# Reshaping a minibinder against a GatB/Yqey domain protein

The target was a GatB/Yqey domain protein from Acidobacteriaceae.

Target sequence: MSEPGALETLISQQIVTAMKAHDADRTGALRLIKNALKNKSIEKRAPLTQAEGEQTLASMIKQRRDSIEQFSKGNRPDLVAKEQAEIVIIEEFLPKALDEAGLAALVSEALAELEGSLGHKPTQKEIGPAMKAVQGKLQAASLRADGRAVSELVKKALAG

Starting binder sequence: MRFRVRSVRRVEDGGTFVLNIELEREDGGRREILRFSFRFPSLAEQVRAADFYRQQSKAAAARGDQEATDLAEALRRALAYAADPDEEVEFD

This is the structural model for those sequences.
């Protein structure tokens, strides 16, 4: 387990490295991350745990995906590209996202466990409990997955 | 993009600080420098200002107002990028 404040320290180190490499875009993105983490730490009045830092980064990604949607509607592919590049940098500091095969396996496992608990195969009537089971397994394993991909895989598995 | 952040200068003033932002407007070969000054009592207020301009940029983009989109986006980035009071900040 990383100590509280470890992510904040890593970001500060990465900023120095990016500045020495004259990577202005990366330096800017890292400073956005540093400022977001610092603001959260000030609100908490303590250094962030790893989980709190990762939640902040996930929120930053969500904000950028919302911006991408709006910039796409406004026909601004240049701004879409900038937001996407920031997401790539933010993701460097998050747990690995589960690929499609891994997510499918995790969903299958969660539904098998739910079946054992219910005494029958889950159907579409159990979509709520199924989603909760999958999300619980992701959290317990410290893994990330796209929420839409999770929802679609669960719905497909329950339909079958 | 019609606006580029030219500089952000941080000036301490007791328990508060001022961010002086210069944007360079480029419009068909015509160049103009726009200057903005923001006074903040804390980093939290600076971050809230950046969030405000993020919302303004998204709204402007949704209505097709390209100049308003660019201006708000440039201000958002300048405010977010220069928010660390413990770090010397210098732009080109």

All structures and binding effects described here were computed and should not be taken as laboratory measurements.

## The ends of the interface and the second helix

Step 1 paired Leu43Gln, in the binder's first helix, with Asp84Asn, in the loop after its second helix. Leu43 had rested against target Lys38, and Asp84 had formed salt bridges with target Lys34 and Lys38. When these swaps went into the binder, predicted affinity fell steeply. Gln43 hydrogen-bonded to target Asn35, while Asn84 made no lasting contact. Losing an acid beside the lysines was a plausible cause, though the loss of leucine could also have mattered.

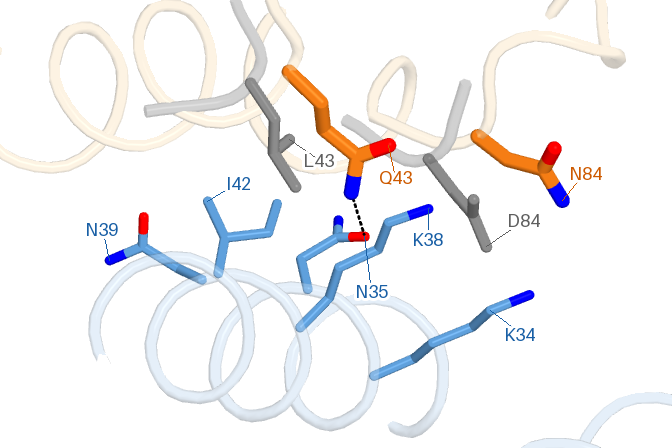
Leu43Gln and Asp84Asn near target Lys34, Asn35 and Lys38, with old side chains in gray, new ones in orange and target residues in blue. Each close-up shows one of several predicted models, with close polar atoms joined by dashes; some don't hold up in repeat predictions, and the text doesn't count them.

Step 2 combined Glu73Met in the second helix with Asp86Arg in the following loop. Glu73 had sat near the like charge of target Glu83, and Asp86 had paired with target Lys38. This form of the binder was predicted to grip about as tightly as the starting design, which remained the running best. Met73 lay against target Phe71 and Leu79, and Arg86 found no steady partner. A nonpolar gain may have offset the lost salt bridge, or both effects may have been small.

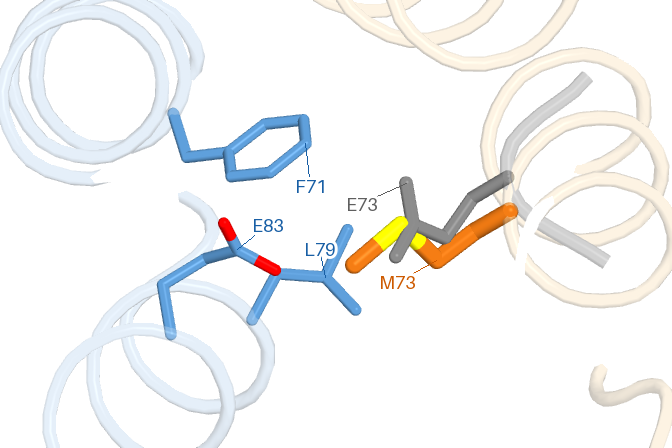
Glu73Met with target Phe71, Leu79 and Glu83.

Step 3 tried Met1Arg at the binder's N-terminus, where methionine had only grazed target Arg76, Asp78 and Leu79. With arginine introduced, modelled binding stayed about the same, and the swap was not kept. Arg1 held no stable contact, suggesting that this position contributed little.

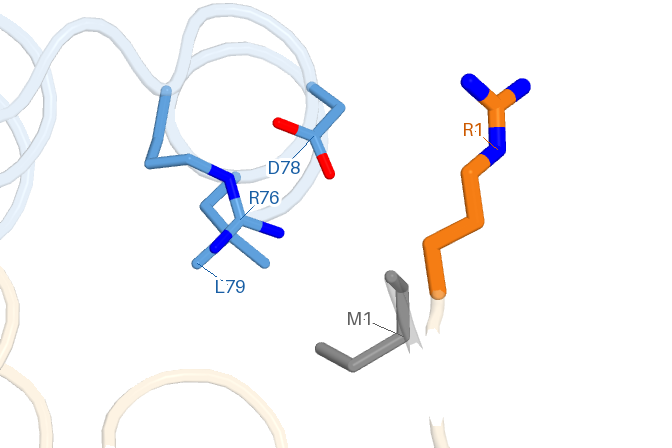
Met1Arg with target Arg76, Asp78 and Leu79.

## Around the target's arginines

Step 4 made the swap Glu87Lys in the loop after the second helix, where glutamate had formed a salt bridge with target Arg31. Under this swap, the predicted interface became far weaker. The binder could not be placed reliably, so its new contacts were unknown. Reversing the charge probably turned attraction to that arginine into repulsion.

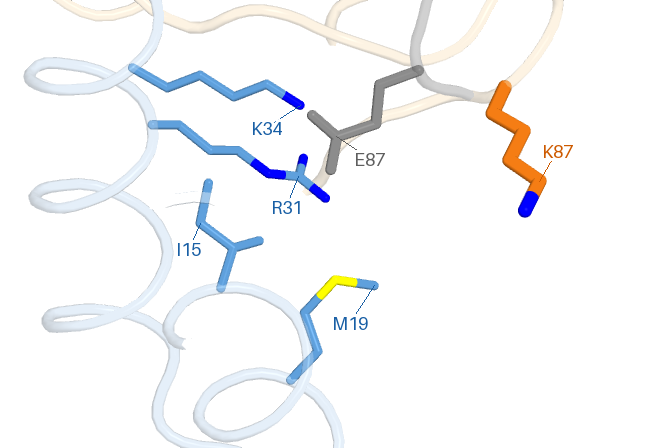
Glu87Lys, with the variant overlaid on the earlier design's pose, beside target Ile15, Met19, Arg31 and Lys34.

Step 5 tested Asp70Glu in the second helix. Asp70 had made a salt bridge with Arg76, in a loop of the target. When glutamate took its place, computed affinity dropped sharply, and no trustworthy binding arrangement emerged. Since the charge was unchanged, the site may have required the shorter reach of aspartate.

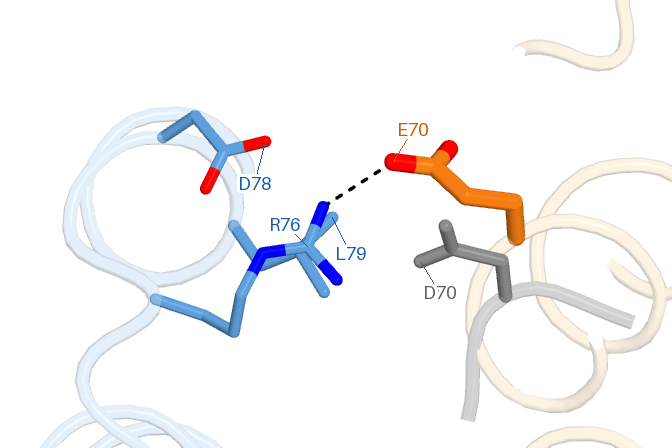
Asp70Glu with target Arg76, Asp78 and Leu79.

## The first helix

Step 6 introduced Ala61Glu, where the binder's alanine had sat against target Phe71. The Glu61 form was predicted to hold the target less tightly. Glutamate touched target Phe71 and Gly74 and formed a salt bridge with target Arg76, but binder Gln66 lost its hydrogen bond to that arginine. The new pairing seemed to displace an existing one while putting a charge beside a nonpolar ring.

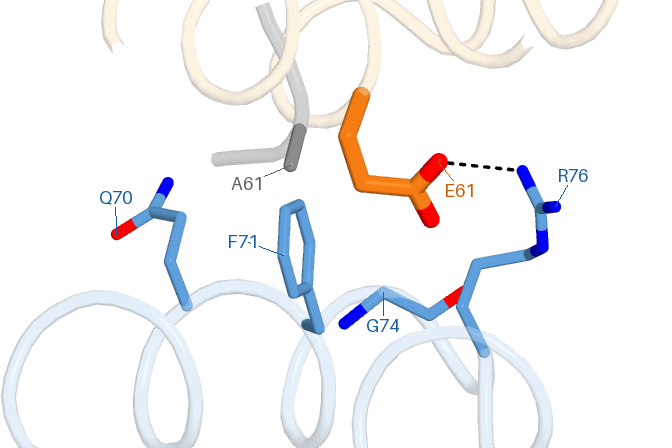
Ala61Glu with target Gln70, Phe71, Gly74 and Arg76.

Step 7 was Lys58Ser, at a binder position that had leaned on target Ser67 and Gln70. Once serine was introduced, predicted binding improved, and this design became the running best. Ser58 kept those neighbors and also reached target Phe71. An uncharged side chain probably suited this neutral patch better than lysine, whose charge is costly to shield from water.

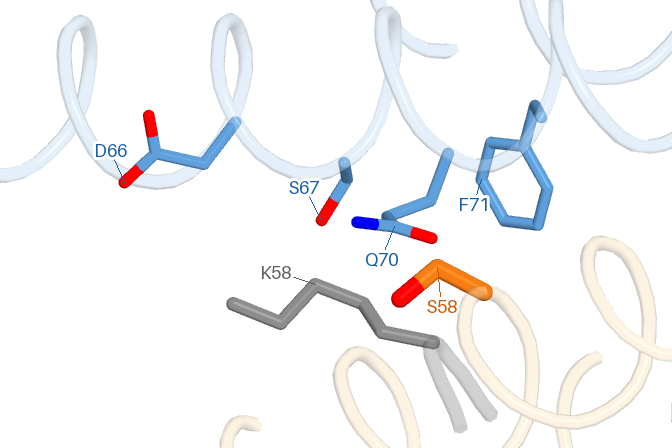
Lys58Ser with target Asp66, Ser67, Gln70 and Phe71.

Step 8 joined Arg54Val in the first helix to Asp70Ser in the second. Arg54 had touched target Ser67 and lain near the like charge of target Arg64, while Asp70 had paired with target Arg76. Under these swaps, the modelled interface became much weaker than in the running best, with no dependable pose to inspect. Removing the Asp70 salt bridge was a reasonable suspect given step 5, but Val54 could have shared the blame.

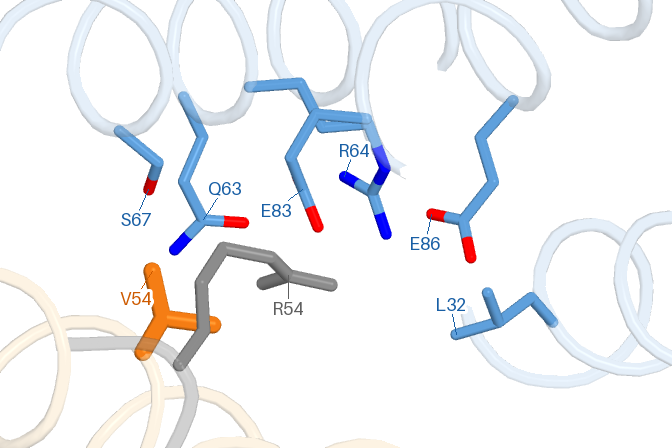
Arg54Val with target Leu32, Gln63, Arg64, Ser67, Glu83 and Glu86.

Step 9 tried Ser57Val, where the binder's serine had rested on target Phe71. When valine was put in, predicted affinity fell a long way. Val57 still met the ring, but binder Ser58 lost touch with target Ser67 and Phe71, and contacts shifted near target Asn35 and Asn39. Valine is bulkier and branches close to the backbone, so it may have pushed the helix out of position.

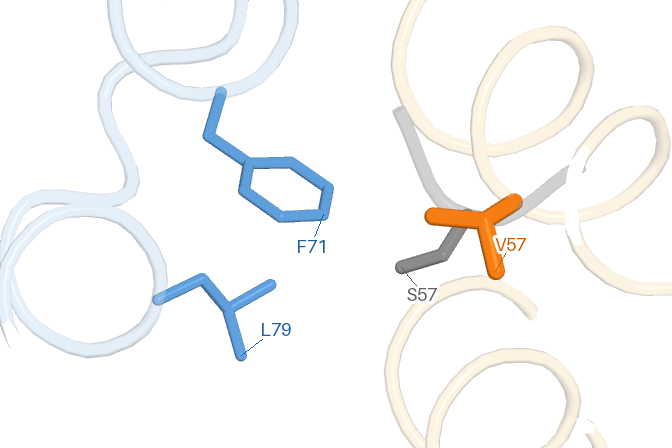
Ser57Val with target Phe71 and Leu79.

Step 10 made the swap Asp51Glu at a binder residue that had only brushed target Gln63. The Glu51 form had a looser predicted grip. Its own contact remained marginal, but binder Ser58 slipped off target Ser67 and Phe71, and binder Asp84 lost its salt bridge to target Lys38. Other contacts appeared, including binder Leu43 against target Ile42. The local contacts did not explain this rearrangement.

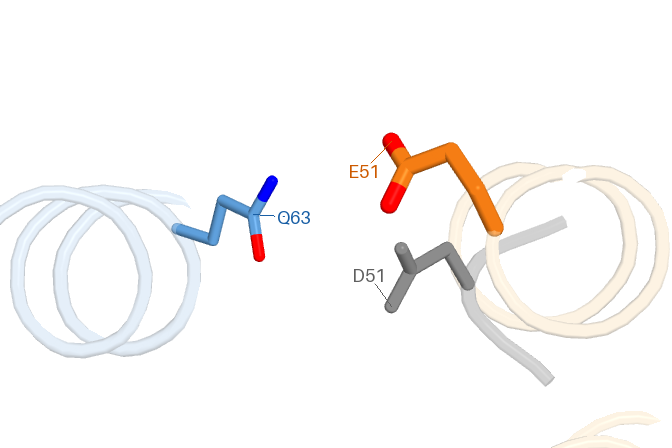
Asp51Glu with target Gln63.

## The middle of the interface and its flanks

Step 11 combined Ala44Leu in the first helix with Arg76Tyr in the second. Ala44 had scarcely reached target Asn39. Binder Arg76 had formed salt bridges with target Glu83 and Glu86, while sitting near the positive target Arg64. With both swaps introduced, computed binding improved, giving a new running best. Leu44 settled against target Asn39, and Tyr76 lay on target Leu32 and hydrogen-bonded to target Arg64. Fuller packing and relief of charge repulsion may have outweighed the lost salt bridges, although neither swap was tested alone.

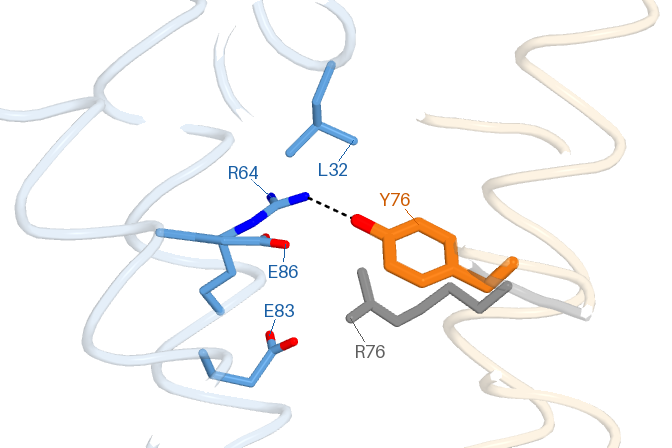
Binder Arg76Tyr with target Leu32, Arg64, Glu83 and Glu86.

Step 12 paired Tyr76Leu with Asp92Thr at the binder's C-terminus. Tyr76 had engaged target Leu32 and Arg64, whereas Asp92 had no regular partner. Under these swaps, the predicted interface became neither stronger nor weaker, so Tyr76 and Asp92 stayed. Leu76 only skimmed target Lys82, and Thr92 remained free. Elsewhere, binder Asp51 gained a hydrogen bond to target Gln63, and binder Asp86 lost its bridge to target Lys38. Tyrosine's particular contacts thus seemed dispensable, hinting that step 11 owed more to removing arginine or adding Leu44.

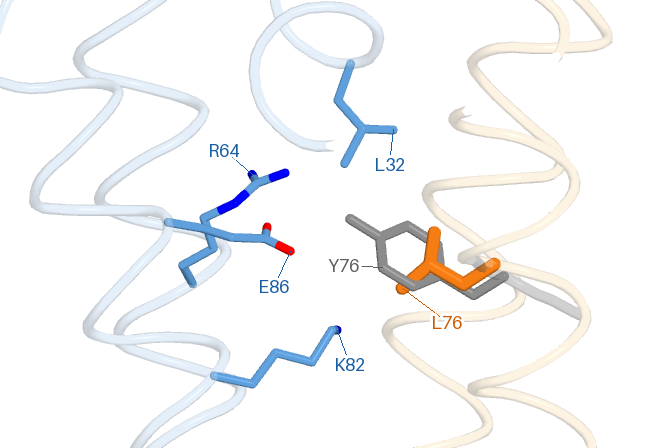
Binder Tyr76Leu with target Leu32, Arg64, Lys82 and Glu86.

Step 13 tested Arg54Trp with Asp92Glu. Binder Arg54 had now been lying against target Gln63, near target Arg64, and Asp92 had been out of steady contact. When this pair went in, modelled affinity dropped heavily. Trp54 touched target Gln63 and Ser67, binder Ser58 lost target Ser67, and Glu92 stayed unengaged. A rigid ring may have fitted this polar surface poorly, though its effect was not separated from that of Glu92.

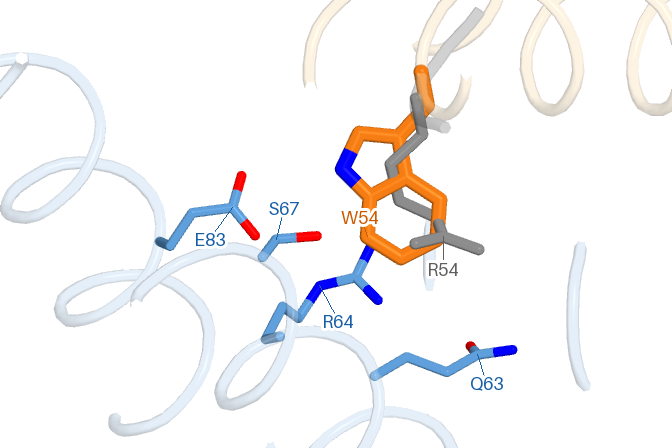
Arg54Trp with target Gln63, Arg64, Ser67 and Glu83.

Step 14 brought together Gln55Arg and Ser58Leu in the first helix. Gln55 had made no consistent contact, and Ser58 had touched target Ser67, Gln70 and Phe71. This form was predicted to grip more tightly and became the running best. Arg55 had no steady partner, while Leu58 covered the same patch as serine. The backbone of binder Ala80 and Ala82 gained hydrogen bonds to target Asn35, binder Arg54 moved clear of target Arg64, and binder Ser57 left target Phe71. Leucine, uncharged like serine, plausibly offered more nonpolar surface to the ring, but Arg55 may also have helped.

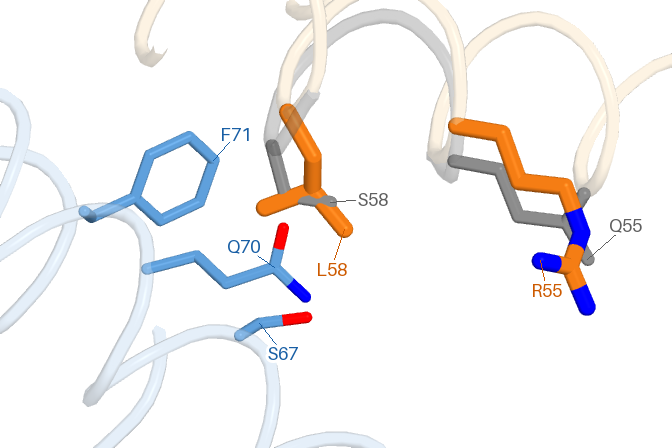
Ser58Leu and Gln55Arg with target Ser67, Gln70 and Phe71.

## The second helix and the acidic loop

Step 15 combined Gln56Ala in the first helix with Ala83Ser in the loop after the second. Gln56 had lacked a stable contact, and Ala83 had just grazed target Arg31. With these swaps introduced, predicted binding weakened. The new side chains engaged the target no more than the old. Binder Arg77 gained salt bridges with target Glu83 and Glu86, but binder Leu43, Ala82 and Asp84 lost contacts with target Asn39, Asn35 and Lys38, respectively. A shift in the loop was one possible cause.

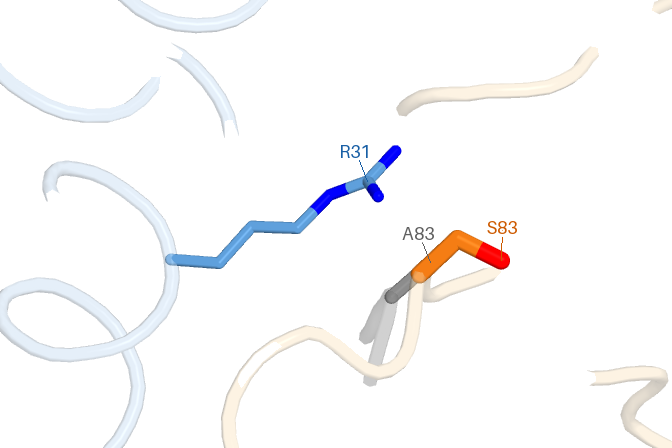
Binder Ala83Ser with target Arg31.

Step 16 returned to Glu73Met, this time with Asp92Glu. Binder Glu73 had rested on target Leu79 near target Glu83, and Asp92 had remained unpaired. Under this combination, the computed interface became weaker. Met73 touched target Phe71, binder Met1 picked up target Leu79, and Glu92 found no partner, while binder Ala82 lost its backbone bond to target Asn35. As in step 2, removing an apparent repulsion brought no net predicted gain, though the accompanying swap again clouded the cause.

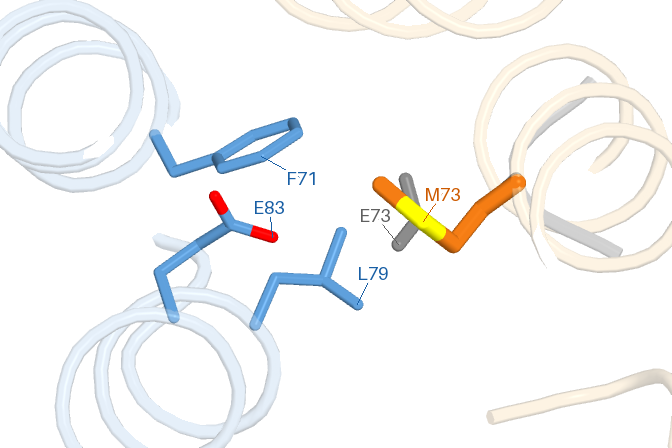
Glu73Met with target Phe71, Leu79 and Glu83.

Step 17 paired Gln66Leu in the second helix with Ala83Glu. Gln66 had hydrogen-bonded to target Arg76, and Ala83 had sat at the fringe of target Arg31. When both were swapped, predicted affinity fell. Leu66 hardly reached target Arg76, whereas binder Glu83 formed a salt bridge with target Arg31. The contacts lost in step 15 disappeared again. The new bridge apparently could not repay these losses and the missing Gln66 bond, which leucine's side chain cannot make.

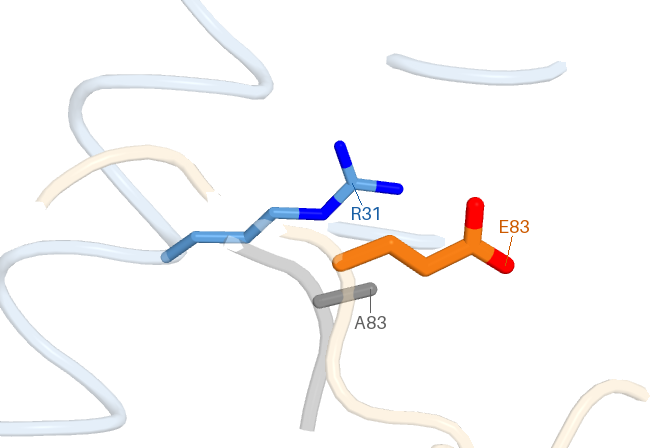
Binder Ala83Glu with target Arg31.

Step 18 tried Glu87Gln. Binder Glu87 had lain against target Ile15 and formed a salt bridge with target Arg31. The Gln87 form was predicted to grip less tightly. Glutamine only brushed target Ile15, Arg31 and Lys34. Binder Asp84 gained a bridge to target Lys34, but binder Tyr81 and Ala82 lost hydrogen bonds to target Glu86 and Asn35. Because glutamine keeps roughly the same shape, this result and step 4 both pointed to the negative charge as the useful feature.

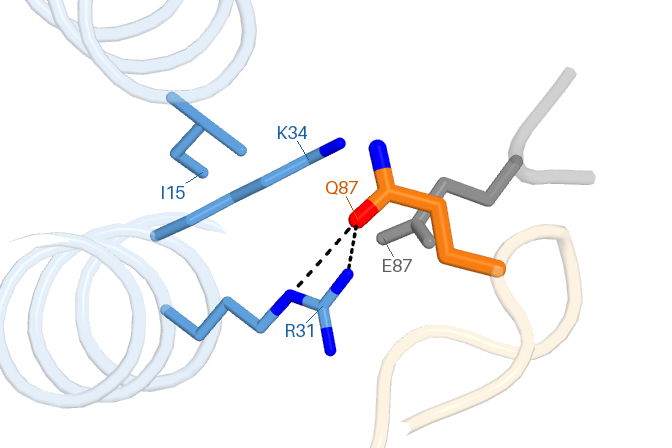
Glu87Gln, with the previous binder overlaid on the new pose, beside target Ile15, Arg31 and Lys34.

## The whole interface

The best design overall came from step 14 and carried Ala44Leu, Gln55Arg, Lys58Leu and Arg76Tyr. Its predicted binding was far better than that of the starting design, and its interface was modelled with confidence.

Final binder sequence: MRFRVRSVRRVEDGGTFVLNIELEREDGGRREILRFSFRFPSLLEQVRAADFYRRQSLAAAARGDQEATDLAEALYRALAYAADPDEEVEFD

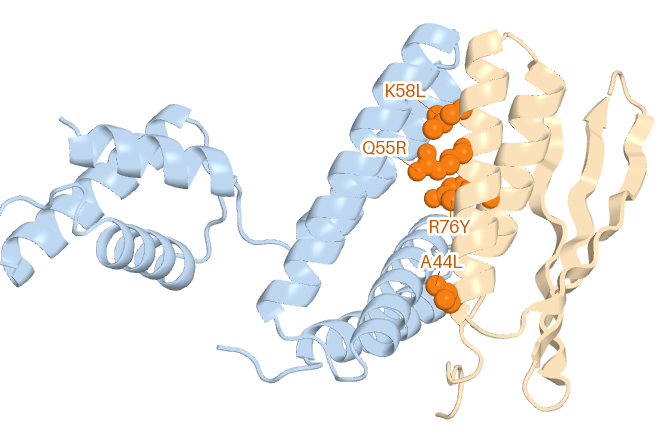
The final complex, with the target in pale blue, the binder in pale orange and side chains that differ from the start as orange spheres.

The predictions favored acids facing the target's positive residues, most clearly binder Glu87 at target Arg31 and the short binder Asp70 at target Arg76. Binder Gln66 also bonded to that target loop, and binder Asp84 and Asp86 served target Lys34 and Lys38, although Asp86 appeared replaceable.

Around target Phe71, the predictions favored an uncharged residue at binder position 58, with leucine in the best design, and small residues at binder positions 57 and 61. Binder Leu43 covered the target helix from Asn35 to Ile42, with Leu44 beside it. Tyrosine and leucine fared alike at binder position 76, near target Arg64. Binder Tyr81 lay against target Gly28 and Leu32, and the neighboring backbone bonded to target Asn35.

The predictions argued against neutralizing or reversing binder Glu87, lengthening Asp70 or Asp51, and crowding target Phe71 from binder positions 57 or 61. Replacing binder Arg54 or Ala83 also fared poorly, though only in paired swaps. They gave no support to adding a salt bridge at the expense of existing hydrogen bonds and packing on both sides of the new pair.